Researcher: A phenylalanine in one of the target's loops is the most distinctive residue of the site. The target is a DUF5397 family protein from Acidithiobacillus, possibly just one domain of it.

Its sequence is: MPPLLENVLYNHEIRRVPMQPHIAGFPHPELIGTFRQFGPFGIPYQILKEGHDTVKGWTVEIEVPQTGERLEYPLKDALDDPEAR

The starting design, a helical minibinder of 92 residues, is: SNMTFDDAKDLMDRVNRIEHFVKELAAEGEIDERKLRMIKDIVEEVREIEDEIEEVLEEDEEEGEEAEIRRAFLRIILRLLKMILKILRRLQ

Here is the predicted structure of the unmutated complex.
């Protein structure tokens, strides 16, 4: 239970909170549609859309043009992968 | 499973290097005795990698999203290996 003397600070912080505090969205929408490759010598893949926000981070849905395979892939790994040439 | 996702990425790199070499070999016009021996050795290596991946996938009963991603990645590698074998068969 907060003391009365700190009630002003408590109310001040509550009123300062922006109307949209928690933007829960895919953090890198600019990657959608782009091509990357599995490491410096890997085959290319296309990032098709956002995947899911998991306890281990976001994923993306990718497609490998050479094989036609689609899979969910960690966003962290996609960010570390180079752009496809 | 005794293969991590990082291990699978290293394997992808190795398989892609094999693919590049095979494509360069196919682009050469002449197939001599040395090239035929190299092709045979590559086929054996590719089939050994296939067998290792198939065994890992067959024994991998780990549950969870990370494990499913790893298995999907290994299946992509298998498809790449089968494509490489098709190229090699045409060279023989």
């Amino acid at each position: 239970m907060p003391p009365l003397l700190e009630n002003v600070l408590y109310n001040h912080e509550i009123r300062r909170v922006p109307m949209q505090p928690h933007i829960a969205g895919f953090p890198h929408p600019e990657l959608i549609g782009t091509f990357r490759q599995f490491g410096p010598f890997g085959i290319p893949y296309q990032i098709l859309k956002e995947g899911h926000d998991t306890v281990k981070g976001w994923t993306v849905e990718i497609e490998v043009p050479q094989t036609g395979e689609r899979l969910e892939y960690p966003l962290k790994d996609a960010l570390d992968d180079p752009e496809a040439r | 499973s005794n293969m991590t996702f990082d291990d699978a990425k290293d394997l992808m790199d190795r398989v892609n290097r094999i693919e590049h070499f095979v494509k360069e070999l196919a682009a050469e016009g002449e197939i001599d005795e040395r090239k035929l021996r190299m092709i045979k050795d590559i086929v054996e290596e590719v089939r050994e990698i296939e067998d290792e991946i198939e065994e890992v996938l067959e024994e991998d009963e780990e549950e969870g999203e990370e494990a499913e991603i790893r298995r999907a990645f290994l299946r992509i590698i298998l498809r790449l290996l089968k494509m490489i074998l098709k190229i090699l068969r045409r060279l023989q």

Modeller: Every structure and binding effect here comes from computation, not measurement. The starting design has no convincing placement on the target.

Researcher: The first step is E19F in the binder's first helix, where the glutamate has no reliable contacts to describe. Does it weaken or strengthen predicted binding?

Modeller: It strengthens it greatly. The binder now takes a defined position, with F19 against the target's I43. An aromatic ring probably suits that hydrophobic side chain better than a carboxylate, which is costly to take out of water. E19F is carried forward.

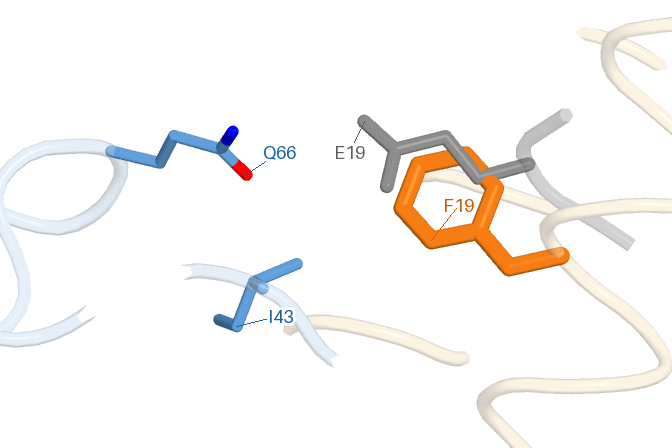
E19F beside the target's I43 and Q66, with the old side chain in gray, the new one in orange and target residues in blue. In every panel, a dashed line is a polar contact in that particular model; the text counts only contacts that most of the models share.

Researcher: A72, in the binder's third helix, rests against the target's L71. Does A72S help or hurt?

Modeller: It hurts in the prediction. Serine still meets L71, but the binder's F5 loses contact with the target's D77. A hydroxyl is likely a poor neighbor for leucine, and serine favors helices less than alanine does. A72 stays.

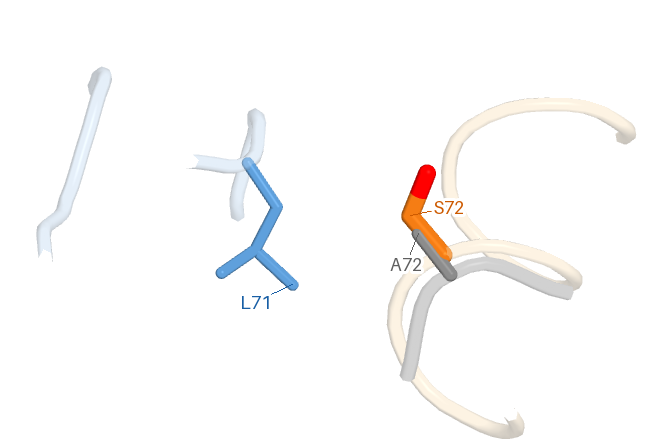
A72S with the target's L71.

Researcher: Next come E66D and I69T together, both in the third helix. E66 lies along the target's K56 and forms a salt bridge with it, while I69 contacts the target's E72 and P74. Is this variant predicted to be the better binder?

Modeller: No, it is predicted to be worse. D66 keeps the salt bridge without the packing, and T69 trades its packing for a hydrogen bond to the E72 backbone. The binder's F5 also leaves D77. Smaller side chains may cover too little surface, though the effects can't be separated. Neither mutation is kept.

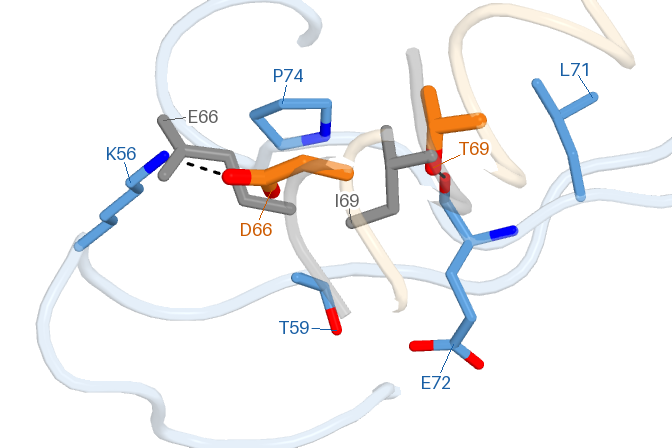
E66D and I69T with the target's K56, T59, L71, E72 and P74.

Researcher: In the first helix, N16 hydrogen-bonds to the backbone of the target's F38 and sits against F41 and G42. Does N16G weaken or strengthen binding?

Modeller: It strengthens predicted binding. Glycine only grazes F41 and I43. Elsewhere, the binder's E65 gains packing and a hydrogen bond with the target's H52, and its L80 reaches T67, although I69 loses P74. Glycine usually destabilizes a helix, but removing the side chain may let the binder settle better against this loop. N16G joins the best design so far.

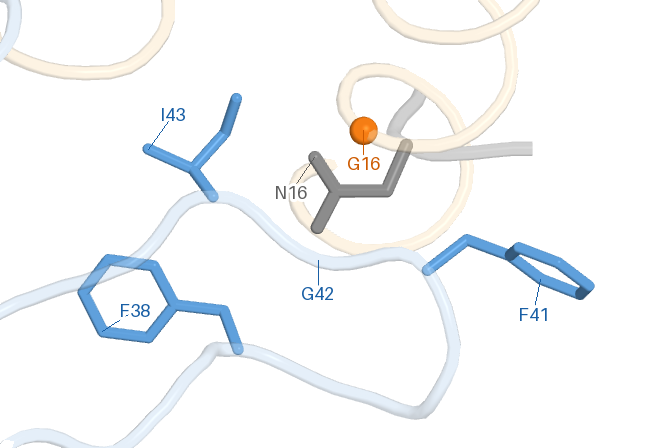
N16G with the target's F38, F41, G42 and I43.

Researcher: F5, near the start of the first helix, lies against the target's Y73, P74 and D77. Does F5M help or hurt?

Modeller: It hurts predicted binding badly. Methionine only brushes Y73, and the binder's K9 loses its hydrogen bond to that residue. The binder's D13 picks up contacts with F41, but these don't compensate. A flexible chain apparently can't replace the broad, flat face of phenylalanine here, so F5 stays.

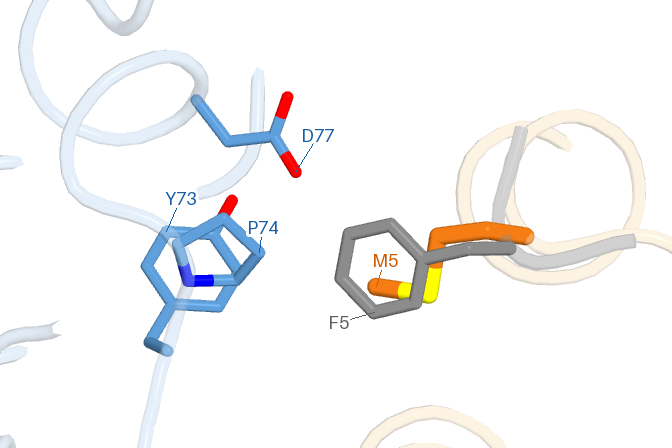
F5M with the target's Y73, P74 and D77.

Researcher: The binder's F19 sits on the target's I43. Is the F19Y variant predicted to be the better binder?

Modeller: No, it is predicted to be comparable. Tyrosine meets I43 just as phenylalanine does, which suggests that the ring matters and the hydroxyl is merely tolerated. The best design so far keeps F19.

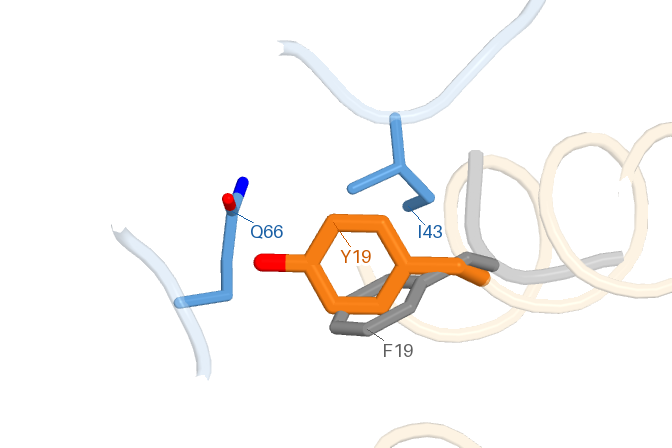
F19Y with the target's I43 and Q66.

Researcher: R17, also in the first helix, leans on the target's F41. Does R17L weaken or strengthen binding?

Modeller: Neither; predicted binding is steady. Leucine leans on F41 too, plausibly supplying the same kind of nonpolar contact as the stem of arginine. With nothing gained, R17 remains.

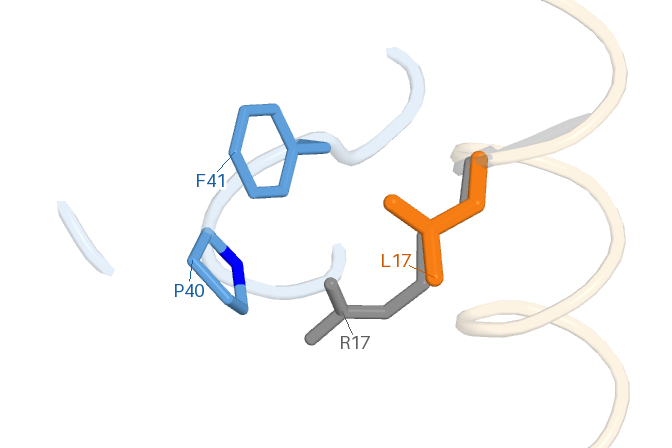
R17L with the target's P40 and F41.

Researcher: M12, in the same helix, nestles against the target's F38. Does M12Y help or hurt?

Modeller: It hurts severely in the prediction, and the binder no longer has a dependable placement. That leaves no new contacts to interpret. My inference is that flexible methionine fits a space beside F38 that can't take a bulky, rigid ring with a polar tip. M12 is retained.

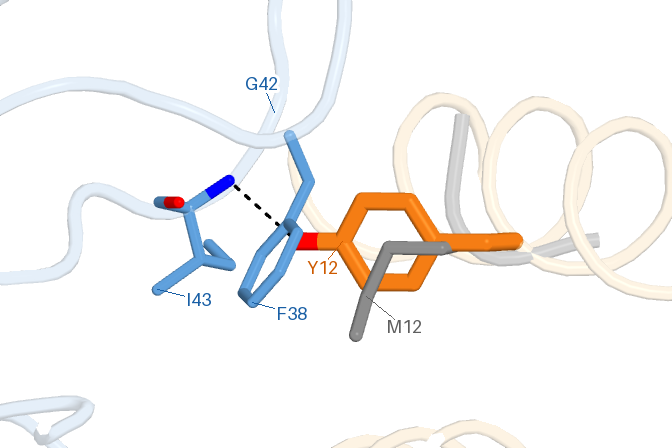
M12Y with the target's F38, G42 and I43.

Researcher: Now K23R in the first helix comes with I69L in the third. K23 just skims the target's Q66, and I69 rests on E72. Is this variant predicted to be the better binder?

Modeller: No, it is predicted to be worse. R23 finds no lasting partner, and L69 moves to P74. The binder's D13 and R79 gain hydrogen bonds to the target backbone, but F5 loses P74 and F19 loses I43. Those lost aromatic contacts may outweigh the polar gains. I can't assign that to either mutation, and both are dropped.

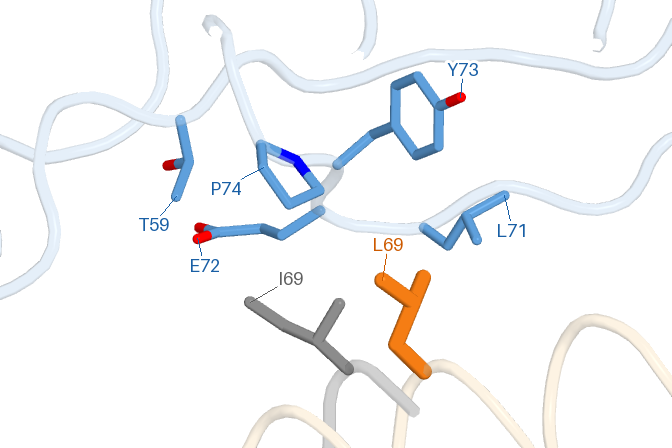
I69L with the target's T59, L71, E72, Y73 and P74.

Researcher: Back to the binder's F5, which covers the target's Y73, P74 and D77. Does F5Y weaken or strengthen binding?

Modeller: It weakens predicted binding sharply. Tyrosine keeps P74 and D77, even hydrogen-bonding to D77, but no longer packs with Y73. The binder's E65 also loses its packing with H52, while R79 gains a hydrogen bond to the T67 backbone. Methionine gives up close contact with Y73 too, so that contact may be what makes phenylalanine fit. F5 stays.

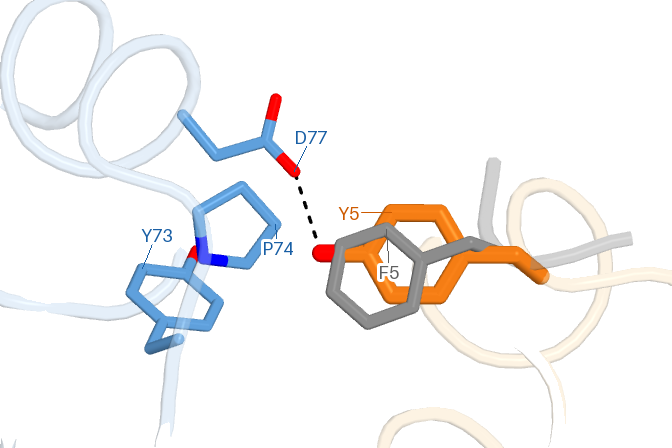
F5Y with the target's Y73, P74 and D77.

Researcher: R79, in the third helix, lies against the target's T67 and E69 and forms a salt bridge with E69. Does R79K help or hurt?

Modeller: Neither, according to the prediction. Lysine preserves the packing and the salt bridge, and adds a hydrogen bond to the T67 backbone. Either long, positive side chain seems able to partner E69. The best design so far keeps R79.

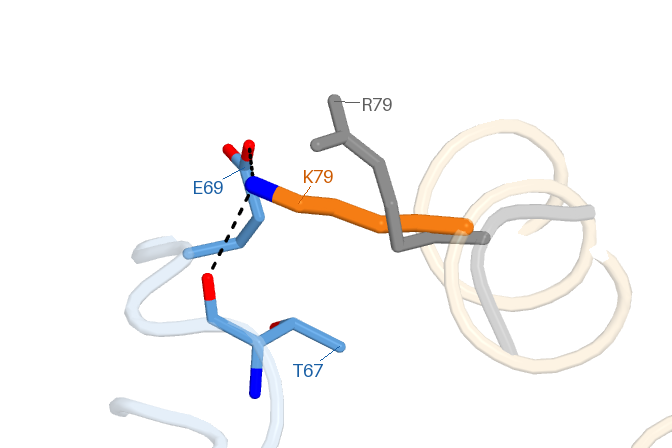
R79K with the target's T67 and E69.

Researcher: The next step combines D13Y in the first helix with E65V in the third. D13 makes only glancing contact with the target's F38, G39 and P40. E65 packs and hydrogen-bonds with H52, and lies near the target's E72, which is also negative. Is this variant predicted to be the better binder?

Modeller: Yes, it is predicted to be better. Y13 settles against F38 and G39, while V65 gives up H52 and only brushes T54 and E72. The gain could come from a ring covering the loop, from relieving charge repulsion, or from both. The mutations are carried forward together.

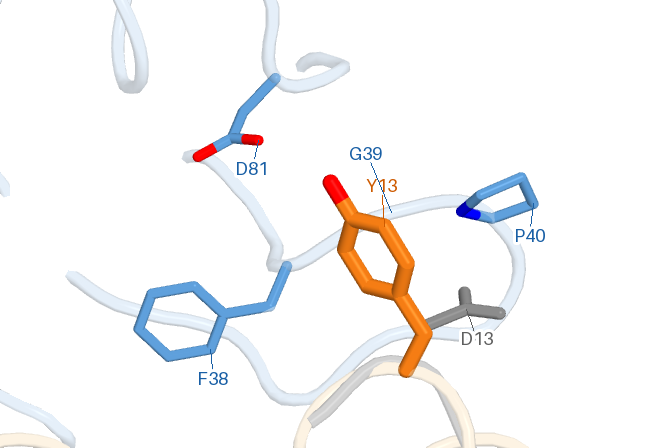
D13Y with the target's F38, G39, P40 and D81.

Researcher: On this new background, F5Y is paired with H20N, both in the first helix. F5 still contacts the target's Y73, P74 and D77, and H20 lightly touches F41. Does the pair weaken or strengthen binding?

Modeller: It weakens predicted binding. N20 hydrogen-bonds to the F41 backbone, and Y5 hydrogen-bonds to D77 but packs only with P74. Losing Y73 echoes F5Y alone, making that mutation the likelier cause, though the share of H20N is unknown. Neither is kept.

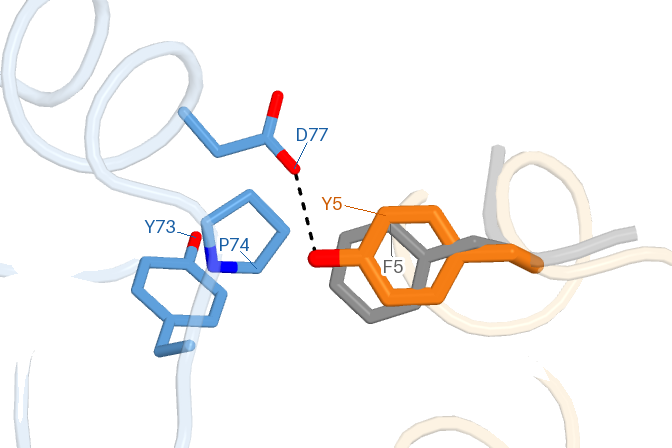
F5Y with the target's Y73, P74 and D77.

Researcher: I76, in the third helix, sits against the target's V64, E69 and L71. Does I76K help or hurt?

Modeller: It hurts greatly in the prediction, leaving the binder without a credible position on the target. Although E69 is nearby, valine and leucine make this strand surface largely hydrophobic, and lysine would probably have to bury its charge there. I76 stays.

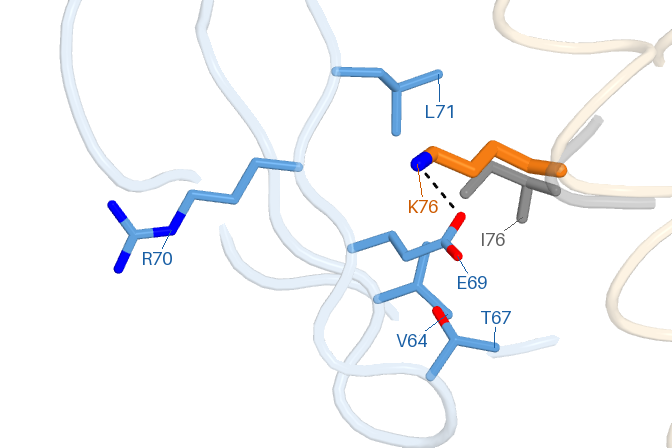
I76K with the target's V64, T67, E69, R70 and L71.

Researcher: Next is R17E with I69L. The binder's R17 now has no consistent target contact, and I69 rests on the target's E72. Is this variant predicted to be the better binder?

Modeller: No, it is predicted to be much worse. E17 has no consistent contact either, and L69 shifts to L71 and P74. M12 gains the target's I43, but along the third helix E66 loses packing with K56, R79 with E69, and M83 with Q66. Leucine may displace that helix, since both variants containing it fare worse. It never appears alone, however, and the added negative charge could also matter. Both mutations are dropped.

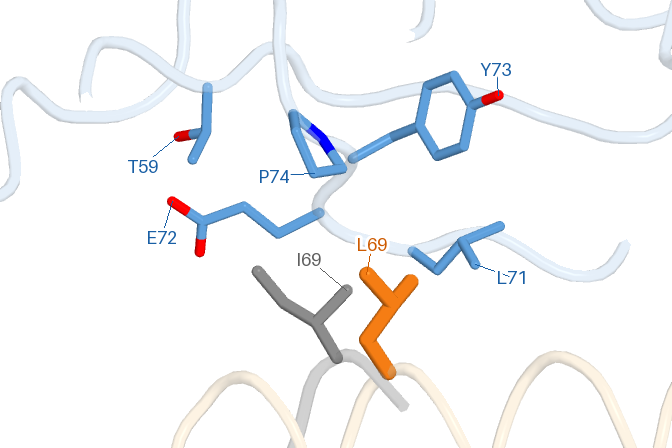
I69L with the target's T59, L71, E72, Y73 and P74.

Researcher: D7, in the first helix, makes no regular contact with the target. Does D7E weaken or strengthen binding?

Modeller: Neither; the prediction is steady. Glutamate also stays clear of the target and carries the same charge, so little change is expected. D7 remains.

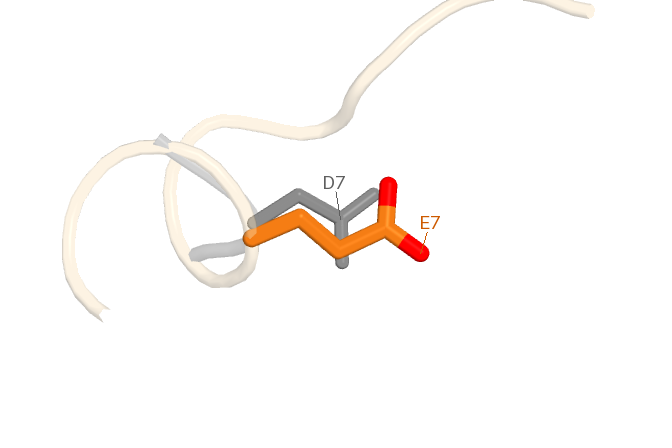
D7E, with no target residue close enough to be drawn.

Researcher: Which design is best overall?

Modeller: The one carrying E19F, N16G, D13Y and E65V. It is predicted to bind far better than the start, and its interface is modelled with confidence.

Its sequence is: SNMTFDDAKDLMYRVGRIFHFVKELAAEGEIDERKLRMIKDIVEEVREIEDEIEEVLEEDEEEGVEAEIRRAFLRIILRLLKMILKILRRLQ

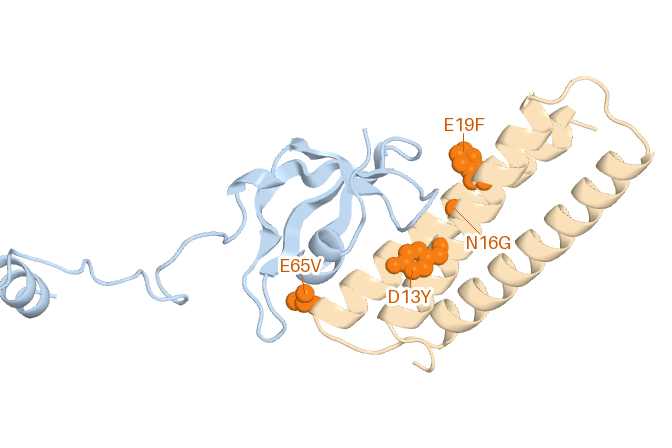
The final complex, with the target in pale blue, the binder in pale orange and the side chains that differ from the start as orange spheres.

Researcher: So what does this target want from a binder?

Modeller: The predictions favor a largely hydrophobic face spread over two helices. On the first, they favor phenylalanine at 5 against the target's Y73, P74 and D77, methionine at 12 against F38, and an aromatic ring at 19 against I43. Glycine at 16 is preferred to asparagine, and tyrosine at 13 is favored in combination with valine at 65.

On the third helix, they favor alanine at 72 beside the target's L71 and isoleucine at 76 against V64 and L71. The binder's I69, F73, L80 and M83 extend the packing, though their individual contributions are untested. Salt bridges complete the modelled interface, joining the binder's K9 to D77, its E66 to K56, and arginine or lysine at 79 to E69.

The changes to avoid, by these predictions, are methionine or tyrosine at 5, tyrosine at 12, serine at 72 and lysine at 76. Replacing I69 also looks risky. Across these steps, extra hydrogen bonds generally fail to make up for lost hydrophobic contact.